# Refining a minibinder against 6-carboxy-5,6,7,8-tetrahydropterin synthase

The target was 6-carboxy-5,6,7,8-tetrahydropterin synthase, a bacterial enzyme of queuosine biosynthesis, and the binder was a helical miniprotein of 82 residues.

Target sequence: MIIYQHFTFDAAHFLPHVPEGHKCRNLHGHTYHLTLYITGDVLEQEGWILDFSDLKAIVAPVIGMLDHTLLNNIEGLENPTAELLATWIWKKVKPLLPGLKKIELKETPSSGVIYEGE

Starting binder sequence: GLREAKELMDYFAEQALQTDDLDEVPNIGKAADVLFYQMFGGLEEREYRRLQQRGFLYLISQLPPDKRRILERWARDHGIIN

Computed backbone of the complex, before any changes:
Amino acid sequence: MIIYQHFTFDAAHFLPHVPEGHKCRNLHGHTYHLTLYITGDVLEQEGWILDFSDLKAIVAPVIGMLDHTLLNNIEGLENPTAELLATWIWKKVKPLLPGLKKIELKETPSSGVIYEGE
Amino acid sequence: GLREAKELMDYFAEQALQTDDLDEVPNIGKAADVLFYQMFGGLEEREYRRLQQRGFLYLISQLPPDKRRILERWARDHGIIN
């Protein structure tokens, strides 16, 4: 059994290591779409793996670190590609949600990263 | 204040003028909004909104007609201007 929850945040970034003249080297912004996939035992009394309200409350501080920021100013995100951002998010969330199985991070409606941890 | 807001928007106007891709204009608007919030988000809400609107109108005024229409629409859709 896997549950999922969607989040969004707005952030700006630039990619300092792409070739000169590449558009991503310039400062630009995205609305990121983050989906967390969580597994666990279905609790006999409640009938859920966890309360979605608790899930949102646990993740909200991590979203708050990212929302309305220049990602390049965050320690560990100096080169904020979608892949490295997804890894950073995993490292912040996994200790808080041990059942975290997968992250999906979309930079555009049609493109993103799936990260399943190590 | 307004001077710092105009300096920020001059930077984003330059970025918008340099791009050949009209689809990048909303992304530039998003970056401008994010950084504006980082600089001025501590202001009282009414003052923040007034400065934000003036800053974005200033940014929009520097653009050629095609980019101006795109960013103006984007700013209206996001409640930044009327």
């Amino acid at each position: 059994m896997i549950i999922y929850q969607h989040f969004t945040f707005d952030a700006a970034h630039f990619l300092p290591h792409v070739p000169e003249g590449h558009k991503c080297r310039n400062l630009h912004g995205h609305t990121y779409h983050l989906t967390l996939y969580i597994t666990g035992d279905v609790l006999e009394q409640e009938g859920w793996i966890l309360d979605f309200s608790d899930l949102k409350a646990i993740v909200a501080p991590v979203i708050g670190m990212l929302d309305h920021t220049l990602l390049n100013n965050i320690e560990g995100l100096e080169n904020p590609t979608a892949e490295l951002l997804a890894t950073w998010i995993w490292k912040k969330v996994k200790p808080l949600l041990p059942g975290l199985k997968k992250i999906e991070l979309k930079e555009t409606p049609s493109s993103g990263v799936i990260y399943e941890g190590e | 204040g307004l001077r710092e807001a105009k300096e920020l928007m001059d930077y984003f106007a330059e970025q918008a003028l340099q791009t050949d891709d009209l689809d990048e204009v909303p992304n530039i608007g998003k970056a401008a909004d994010v950084l504006f919030y980082q600089m001025f988000g501590g202001l009282e809400e009414r003052e923040y909104r007034r400065l934000q609107q003036r800053g974005f109108l200033y940014l929009i005024s520097q653009l050629p007609p095609d980019k101006r229409r795109i960013l103006e629409r984007w700013a209206r859709d996001h409640g930044i201007i009327n």

The site on the target comprised the strand segments Asp10 to Ala12 and His28 to Thr31, Lys23 in a helix, and the loop residues Asn26, Leu27, His68, Thr69 and Leu70. The binder met it mainly with helix 2, with helix 1 lying beside the target's Leu27. All structures and changes in binding described here came from computation, not experiment. Each round introduced mutations into the current lead, initially the starting binder, and compared the variant with it.

## Around the target's Leu27 and His28

Round 1 made Y11L in helix 1, where the binder's Tyr11 only grazed the target's Leu27. The mutation was predicted to leave the stability of the complex essentially unchanged. The new leucine had no lasting contact with the target, while the binder's Gln15 gained a hydrogen bond to the backbone of the target's Leu27. The tyrosine ring probably contributed little. The starting binder remained the current lead.

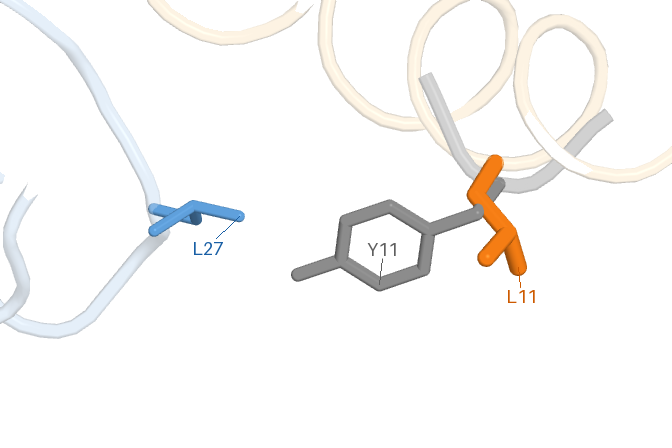
Y11L beside the target's Leu27, with the old side chain in gray, the new one in orange and the target in blue. Only one of the repeated predictions is pictured each time, with dashes for its possible hydrogen bonds; only those that persist from model to model count as bonds in the text.

Round 2 made L35V in helix 2, where the binder's Leu35 lightly brushed the target's Leu27 and Leu70. With L35V, the predicted affinity fell. The variant could not be placed reliably on the target, so its contacts offered no explanation. Valine is shorter than leucine and may have failed to reach this hydrophobic patch. The mutation was dropped.

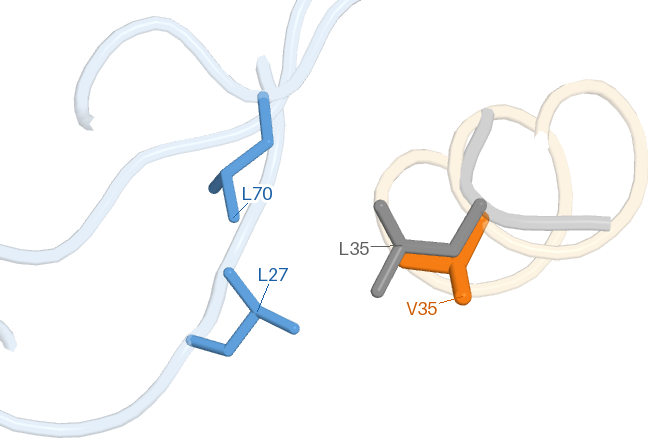
L35V with the target's Leu27 and Leu70.

Round 3 combined Y11H/F12W/E24D. The binder's Tyr11 grazed the target's Leu27 and its Phe12 packed against the same residue, while its Glu24 lay against the target's Lys23 in a salt bridge. Predicted affinity after these mutations was reduced, and no dependable binding mode emerged. A more polar ring, a bulkier ring and a shorter acid had arrived together, so none could be blamed alone. None was kept.

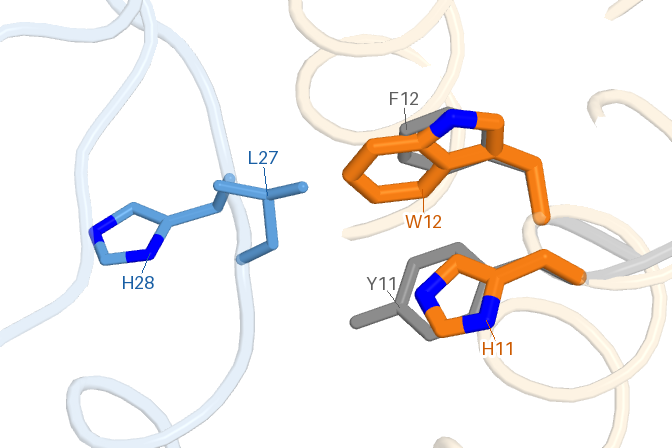
Y11H and F12W near the target's Leu27 and His28, with the variant superposed on the earlier design's pose.

Round 4 made A31F in helix 2, where the binder's Ala31 sat against the target's His28. Modelled binding deteriorated, and the position of the binder became uncertain. An alanine that already touches its partner often marks a close approach of the two backbones, so there was probably no room for a phenyl ring. Alanine stayed.

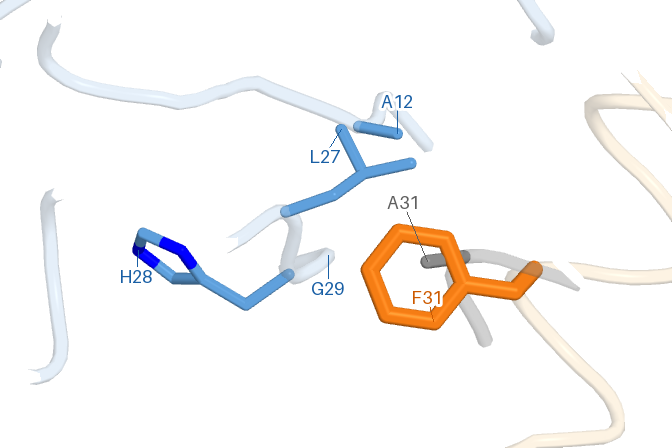
A31F among the target's Ala12, Leu27, His28 and Gly29.

Round 5 combined Y11F/A31V/L35E. The binder's Ala31 rested on the target's His28, its Tyr11 skimmed the target's Leu27, and its Leu35 skimmed that residue and the target's Leu70. The predicted affinity of this variant was compromised, again without a trustworthy pose. Valine may have crowded the close approach, or glutamate may have put a charge against hydrophobic side chains, but the round could not separate these possibilities. The current lead stood.

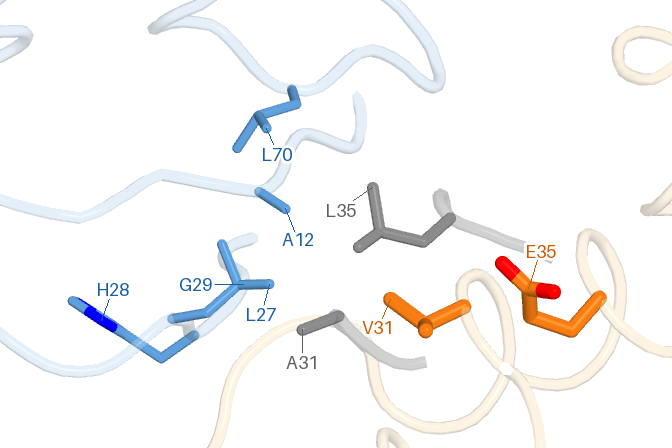
A31V and L35E overlaid on the earlier design's pose, with the target's Ala12, Leu27, His28, Gly29 and Leu70.

## The target's Lys23 and the neighboring strands

Round 6 made E24F in helix 2, removing the glutamate that packed against the target's Lys23 and paired with its charge. The mutation was predicted to stabilize the complex greatly. The binder's Phe24 still lay on the target's Lys23 and also reached the target's Cys24 and His28. Nearby, the binder's Asn27, already joined backbone to backbone with the target's Gly29, gained a further hydrogen bond to that backbone and another to the target's His30.

An exposed salt bridge is often worth little because water competes for both charges. An aromatic ring can instead cover the hydrocarbon stem of a lysine and pack against a histidine, and this broader contact probably seated the helix better. The E24F variant became the current lead.

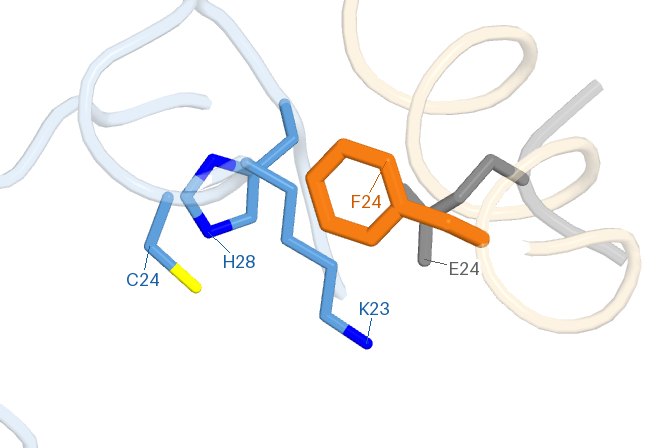
E24F with the target's Lys23, Cys24 and His28.

Round 7 combined F12W/Q15L/K30I. In helix 1, the binder's Phe12 and Gln15 packed on the target's Leu27 and Asn26, respectively. In helix 2, its Lys30 lay across the target's Asp10, Gly29 and His30, with a salt bridge to that aspartate and a hydrogen bond to the target's Thr31. With these mutations, the computed affinity fell.

The new tryptophan and leucine kept their predecessors' partners. The binder's Ile30 retained the target's Gly29 and His30 but lost the polar interactions, while its Gln38 gained a hydrogen bond to the backbone of the target's His68. The contacts alone did not establish which mutation was costly, and the set was discarded.

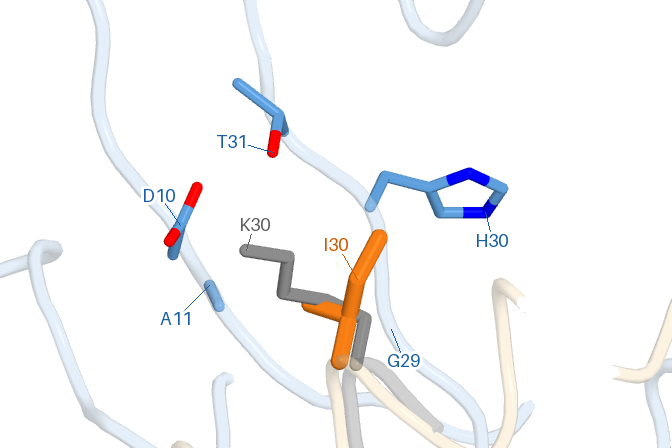
K30I with the target's Asp10, Ala11, Gly29, His30 and Thr31.

Round 8 combined F12L/L35I/Y37F. The binder's Phe12 packed on the target's Leu27, its Leu35 brushed the target's Leu27 and Leu70, and its Tyr37 packed on the target's His68. Predicted affinity was about unchanged. The binder's Leu12 and Phe37 kept the same partners, and its Ile35 packed on the target's Ala12 and Leu70. The binder's Gln15, Gln18 and Thr19 also picked up contacts with the target's Leu27 backbone, Asn26 and Lys23, respectively.

These conservative mutations seemed to preserve the packing. The tolerance of isoleucine also suggested that valine had suffered at position 35 from its size more than its branching. The current lead was retained.

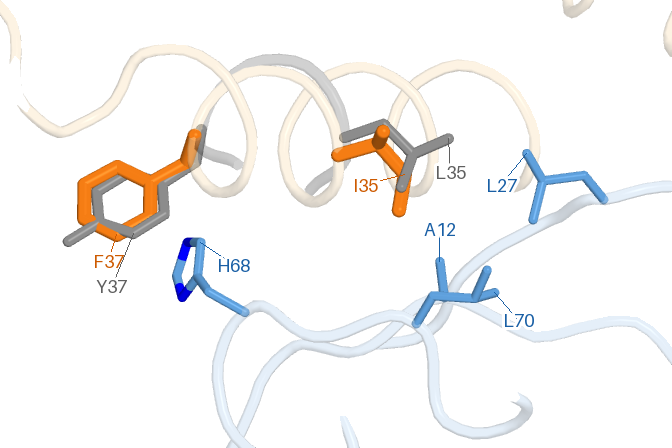
L35I and Y37F with the target's Ala12, Leu27, His68 and Leu70.

Round 9 combined F24L/A31Y/Y37T. The binder's Phe24 covered the target's Lys23, Cys24 and His28, its Ala31 touched the target's His28, and its Tyr37 lay on the target's His68. Predicted binding deteriorated sharply, leaving no credible pose. Tyrosine at position 31 probably crowded the interface as phenylalanine seemed to have done, although the loss of the rings at the other positions could also have contributed. The variant was set aside.

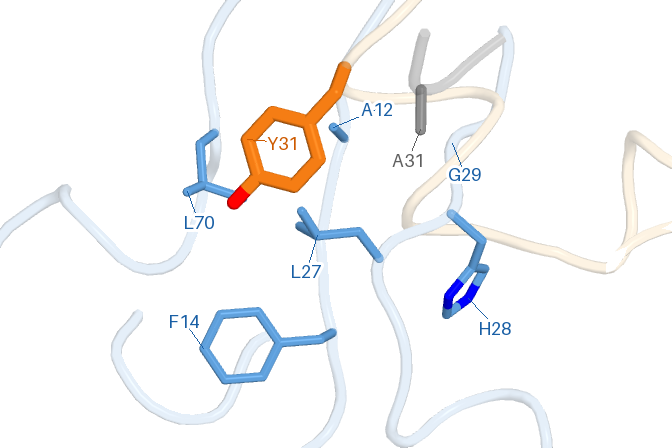
A31Y superposed on the earlier design's pose, with the target's Ala12, Phe14, Leu27, His28, Gly29 and Leu70.

Round 10 made K30I alone, replacing the lysine that packed on the target's Asp10, Gly29 and His30 and made polar bonds to the target's Asp10 and Thr31. The predicted affinity was essentially unaltered. Isoleucine kept the packing on the target's Gly29 and His30. The binder's Gln15 and Gln38 gained hydrogen bonds to the target's Asn26 and His68 backbone, respectively, while its Asp33 came near the like-charged Asp10 of the target.

The salt bridge thus appeared dispensable, and the loss in round 7 probably involved F12W, Q15L or the combination. The current lead did not change.

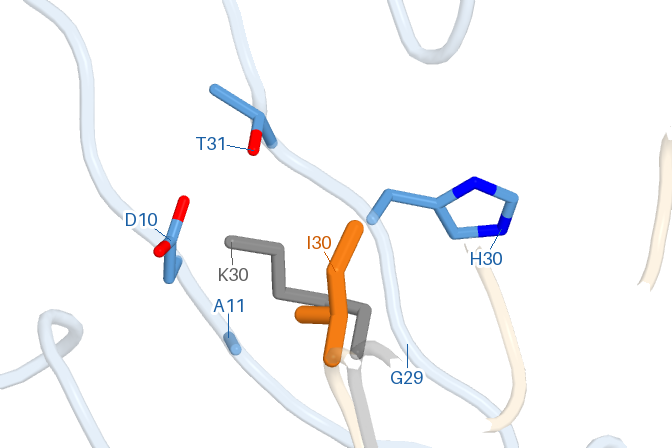
K30I as a single mutation, beside the target's Asp10, Ala11, Gly29, His30 and Thr31.

## The target's Asn26, Leu27 and Leu70, and the adjoining strand

Round 11 made F12M, exchanging the binder's ring that packed on the target's Leu27. The complex was predicted to be about as stable as before. Methionine kept that contact, and the binder's Gln15 added hydrogen bonds to the target's Asn26 and Leu27 backbone. However, the binder's Asn27 lost its bond to the target's His30, and its Val34 lost the target's Ala12 and Thr69. As in round 8, a medium-sized hydrophobic residue seemed sufficient at position 12. The mutation was not adopted.

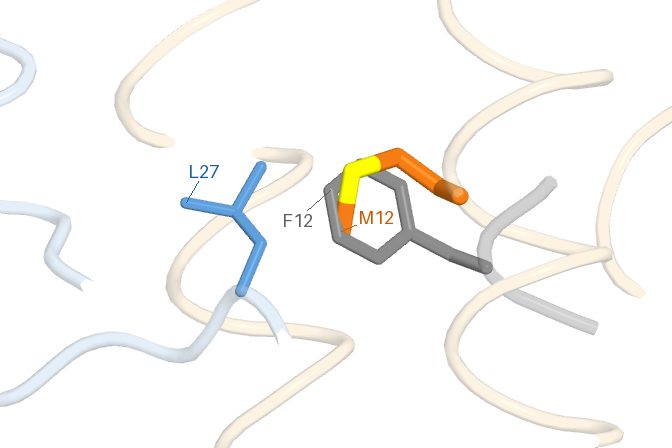
F12M against the target's Leu27.

Round 12 combined Q15P/N27L/L35F. The binder's Gln15 packed on the target's Asn26, and its Leu35 brushed the target's Leu27 and Leu70. Its Asn27 packed on the target's His28 and hydrogen-bonded to the target's Gly29 and His30. With these mutations, the predicted affinity fell steeply, and the variant had no reliable placement. Proline can disrupt a helix, leucine cannot make side-chain hydrogen bonds, and phenylalanine might have been too bulky. Any of these could have mattered, and none of the mutations was carried forward.

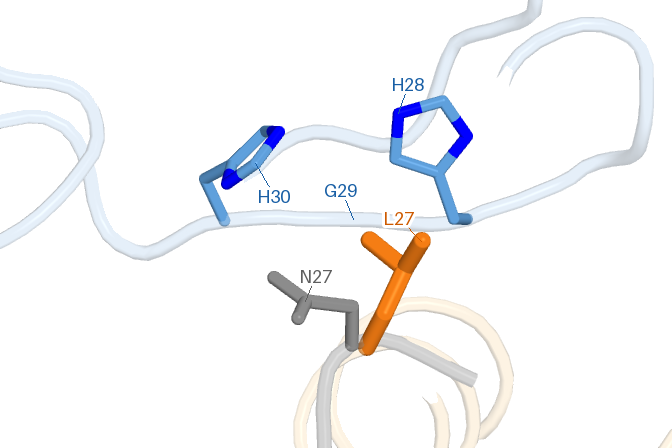
N27L laid over the earlier design's pose, with the target's His28, Gly29 and His30.

Round 13 made L35M, again replacing the leucine that barely reached the target's Leu27 and Leu70. Computed affinity after L35M was roughly unchanged. Methionine packed on both leucines, the binder's Ala31 gained contact with the target's Leu27, and its Gln38 bonded to the backbone of the target's His68. The longer, flexible side chain seemed to fit, but the added contacts brought no clear benefit. The current lead was kept.

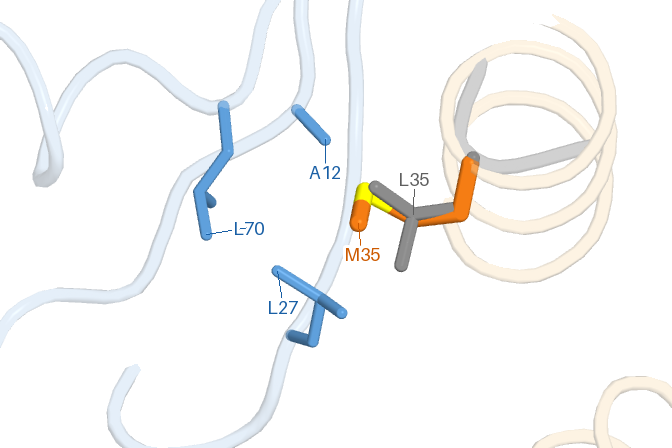
L35M with the target's Ala12, Leu27 and Leu70.

Round 14 combined Q15R/K30I/L35M. The binder's Gln15 packed on the target's Asn26, its Lys30 contacted the target's Asp10, Gly29, His30 and Thr31, and its Leu35 grazed the target's Leu27 and Leu70. Predicted binding improved. The binder's Arg15 both packed on and hydrogen-bonded to the target's Asn26. Its Ile30 packed on the target's Asp10, Gly29 and His30, and its Met35 on the target's Leu27 and Leu70. The binder's Gln38 again bonded to the target's His68 backbone, and its Asp33 again approached the target's Asp10.

Arginine's reach and hydrogen-bond donors plausibly suited the target's asparagine. K30I and L35M had each been neutral alone, but Q15R was never tested singly, so the gain could only be assigned to the set. This variant became the current lead.

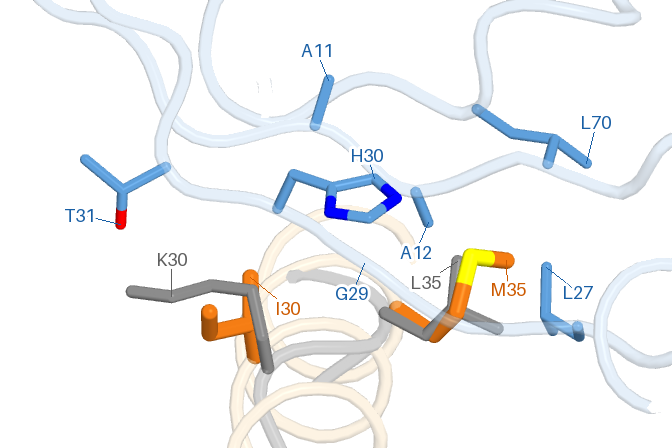
K30I and L35M with the target's Ala11, Ala12, Leu27, Gly29, His30, Thr31 and Leu70.

## The target's His68 and the binder's periphery

Round 15 made P26K in helix 2, where the binder's proline had no persistent target contact. The predicted affinity was largely unaltered, and lysine found no partner either. The binder's Asn27 gained packing on the target's His28 but lost hydrogen bonds to the target's Gly29 and His30, and its Ile30 lost the target's Asp10. These shifts apparently balanced out or mattered little. Proline was retained.

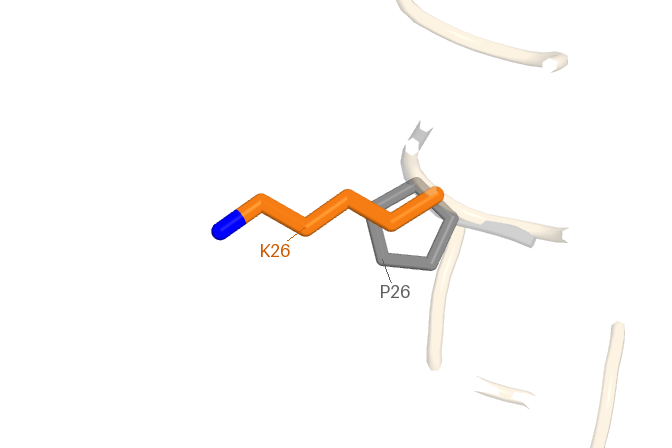
P26K, with no target residue near enough to be drawn.

Round 16 made Y37Q, replacing the binder's tyrosine that packed on the target's His68. The mutation was predicted to destabilize the complex. Glutamine still touched that histidine and even formed a hydrogen bond with it. Since phenylalanine had been tolerated here in round 8, the broad face of an aromatic ring was probably worth more than an exposed hydrogen bond. Tyrosine stayed.

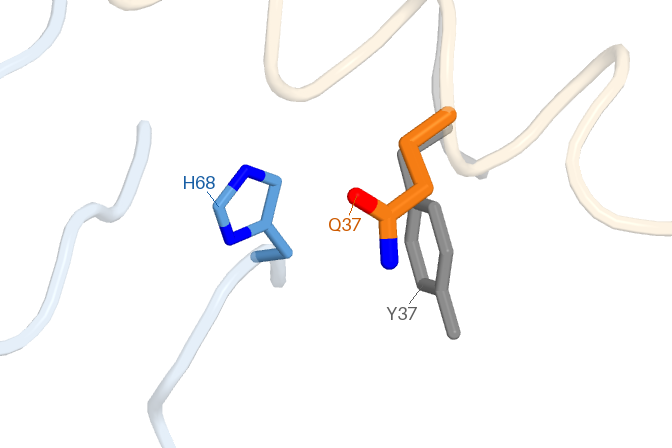
Y37Q beside the target's His68.

Round 17 combined Q18A/E44S/E72R, in the binder's helix 1, a loop and helix 4, respectively. None of the old residues had a stable contact with the target. With these mutations, the modelled affinity stayed about where it was. The replacements made no lasting contacts either, which probably explained why even a charge reversal had little effect. The current lead stood.

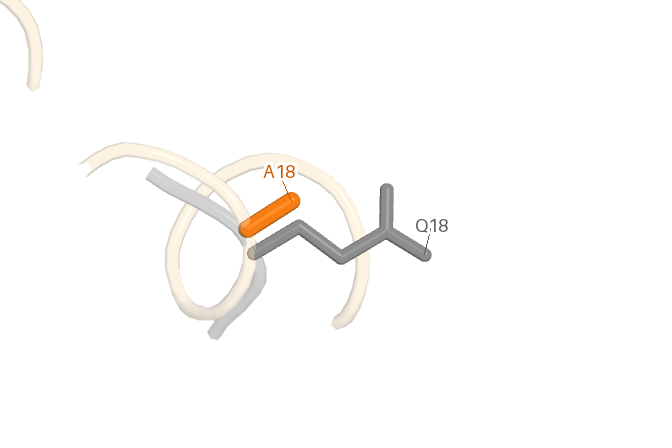
Q18A, with no target residue close enough to appear.

Round 18 made E14R in helix 1, where the binder's glutamate did not steadily touch the target. Predicted affinity after E14R was about unchanged. Arginine also stayed clear of the target, so the charge at this position seemed unimportant. The mutation was not kept.

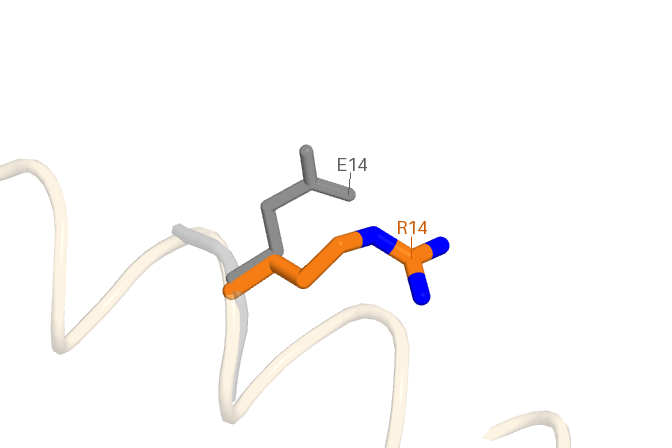
E14R, with no target residue within drawing range.

## The interface as a whole

The best design was the lead from round 14, carrying Q15R/E24F/K30I/L35M. It was predicted to bind far better than the starting binder, with a confidently modelled interface.

Final binder sequence: GLREAKELMDYFAERALQTDDLDFVPNIGIAADVMFYQMFGGLEEREYRRLQQRGFLYLISQLPPDKRRILERWARDHGIIN

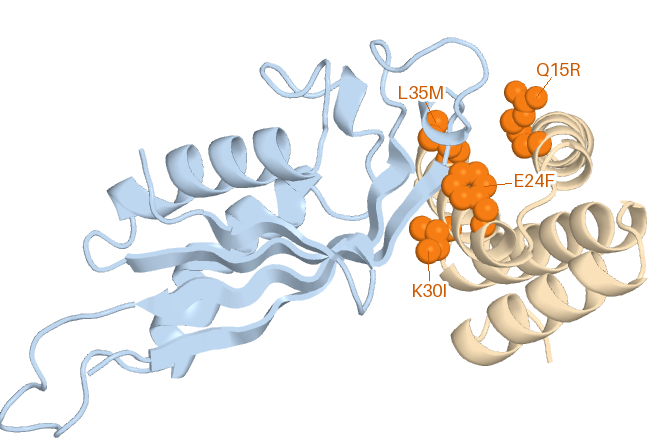
The whole final complex, with the target in pale blue, the binder in pale orange and the side chains that differ from the start as orange spheres.

The predictions favored an interface carried by the binder's helix 2, with an aromatic residue toward each end. Phe24 against the target's Lys23 and His28 gave the clearest gain, and Tyr37 against the target's His68 was preferred to glutamine. Between them, the binder's Asn27 hydrogen-bonded to the target's Gly29 and His30, and its Val34 packed on the target's Asp10, Ala11, Ala12, His68 and Thr69. Both looked worth preserving, although neither was mutated alone.

At the binder's position 31, the predictions favored alanine, as every variant with a larger residue there fared worse. Position 35 suited leucine, isoleucine or methionine near the target's Leu70, and position 30 accepted lysine or isoleucine. In helix 1, position 12 accepted phenylalanine, leucine or methionine against the target's Leu27, while Arg15, facing the target's Asn26, was favored in company with Ile30 and Met35.

The predictions argued against bulk at position 31, shortening position 35 to valine, and giving up the ring at position 37. Tryptophan at position 12 appeared only in variants predicted to bind worse, though never alone. Mutations away from the target made little difference, and the starting salt bridges could be surrendered. Well-fitted hydrophobic and aromatic packing generally counted for more in the predictions than an extra polar bond.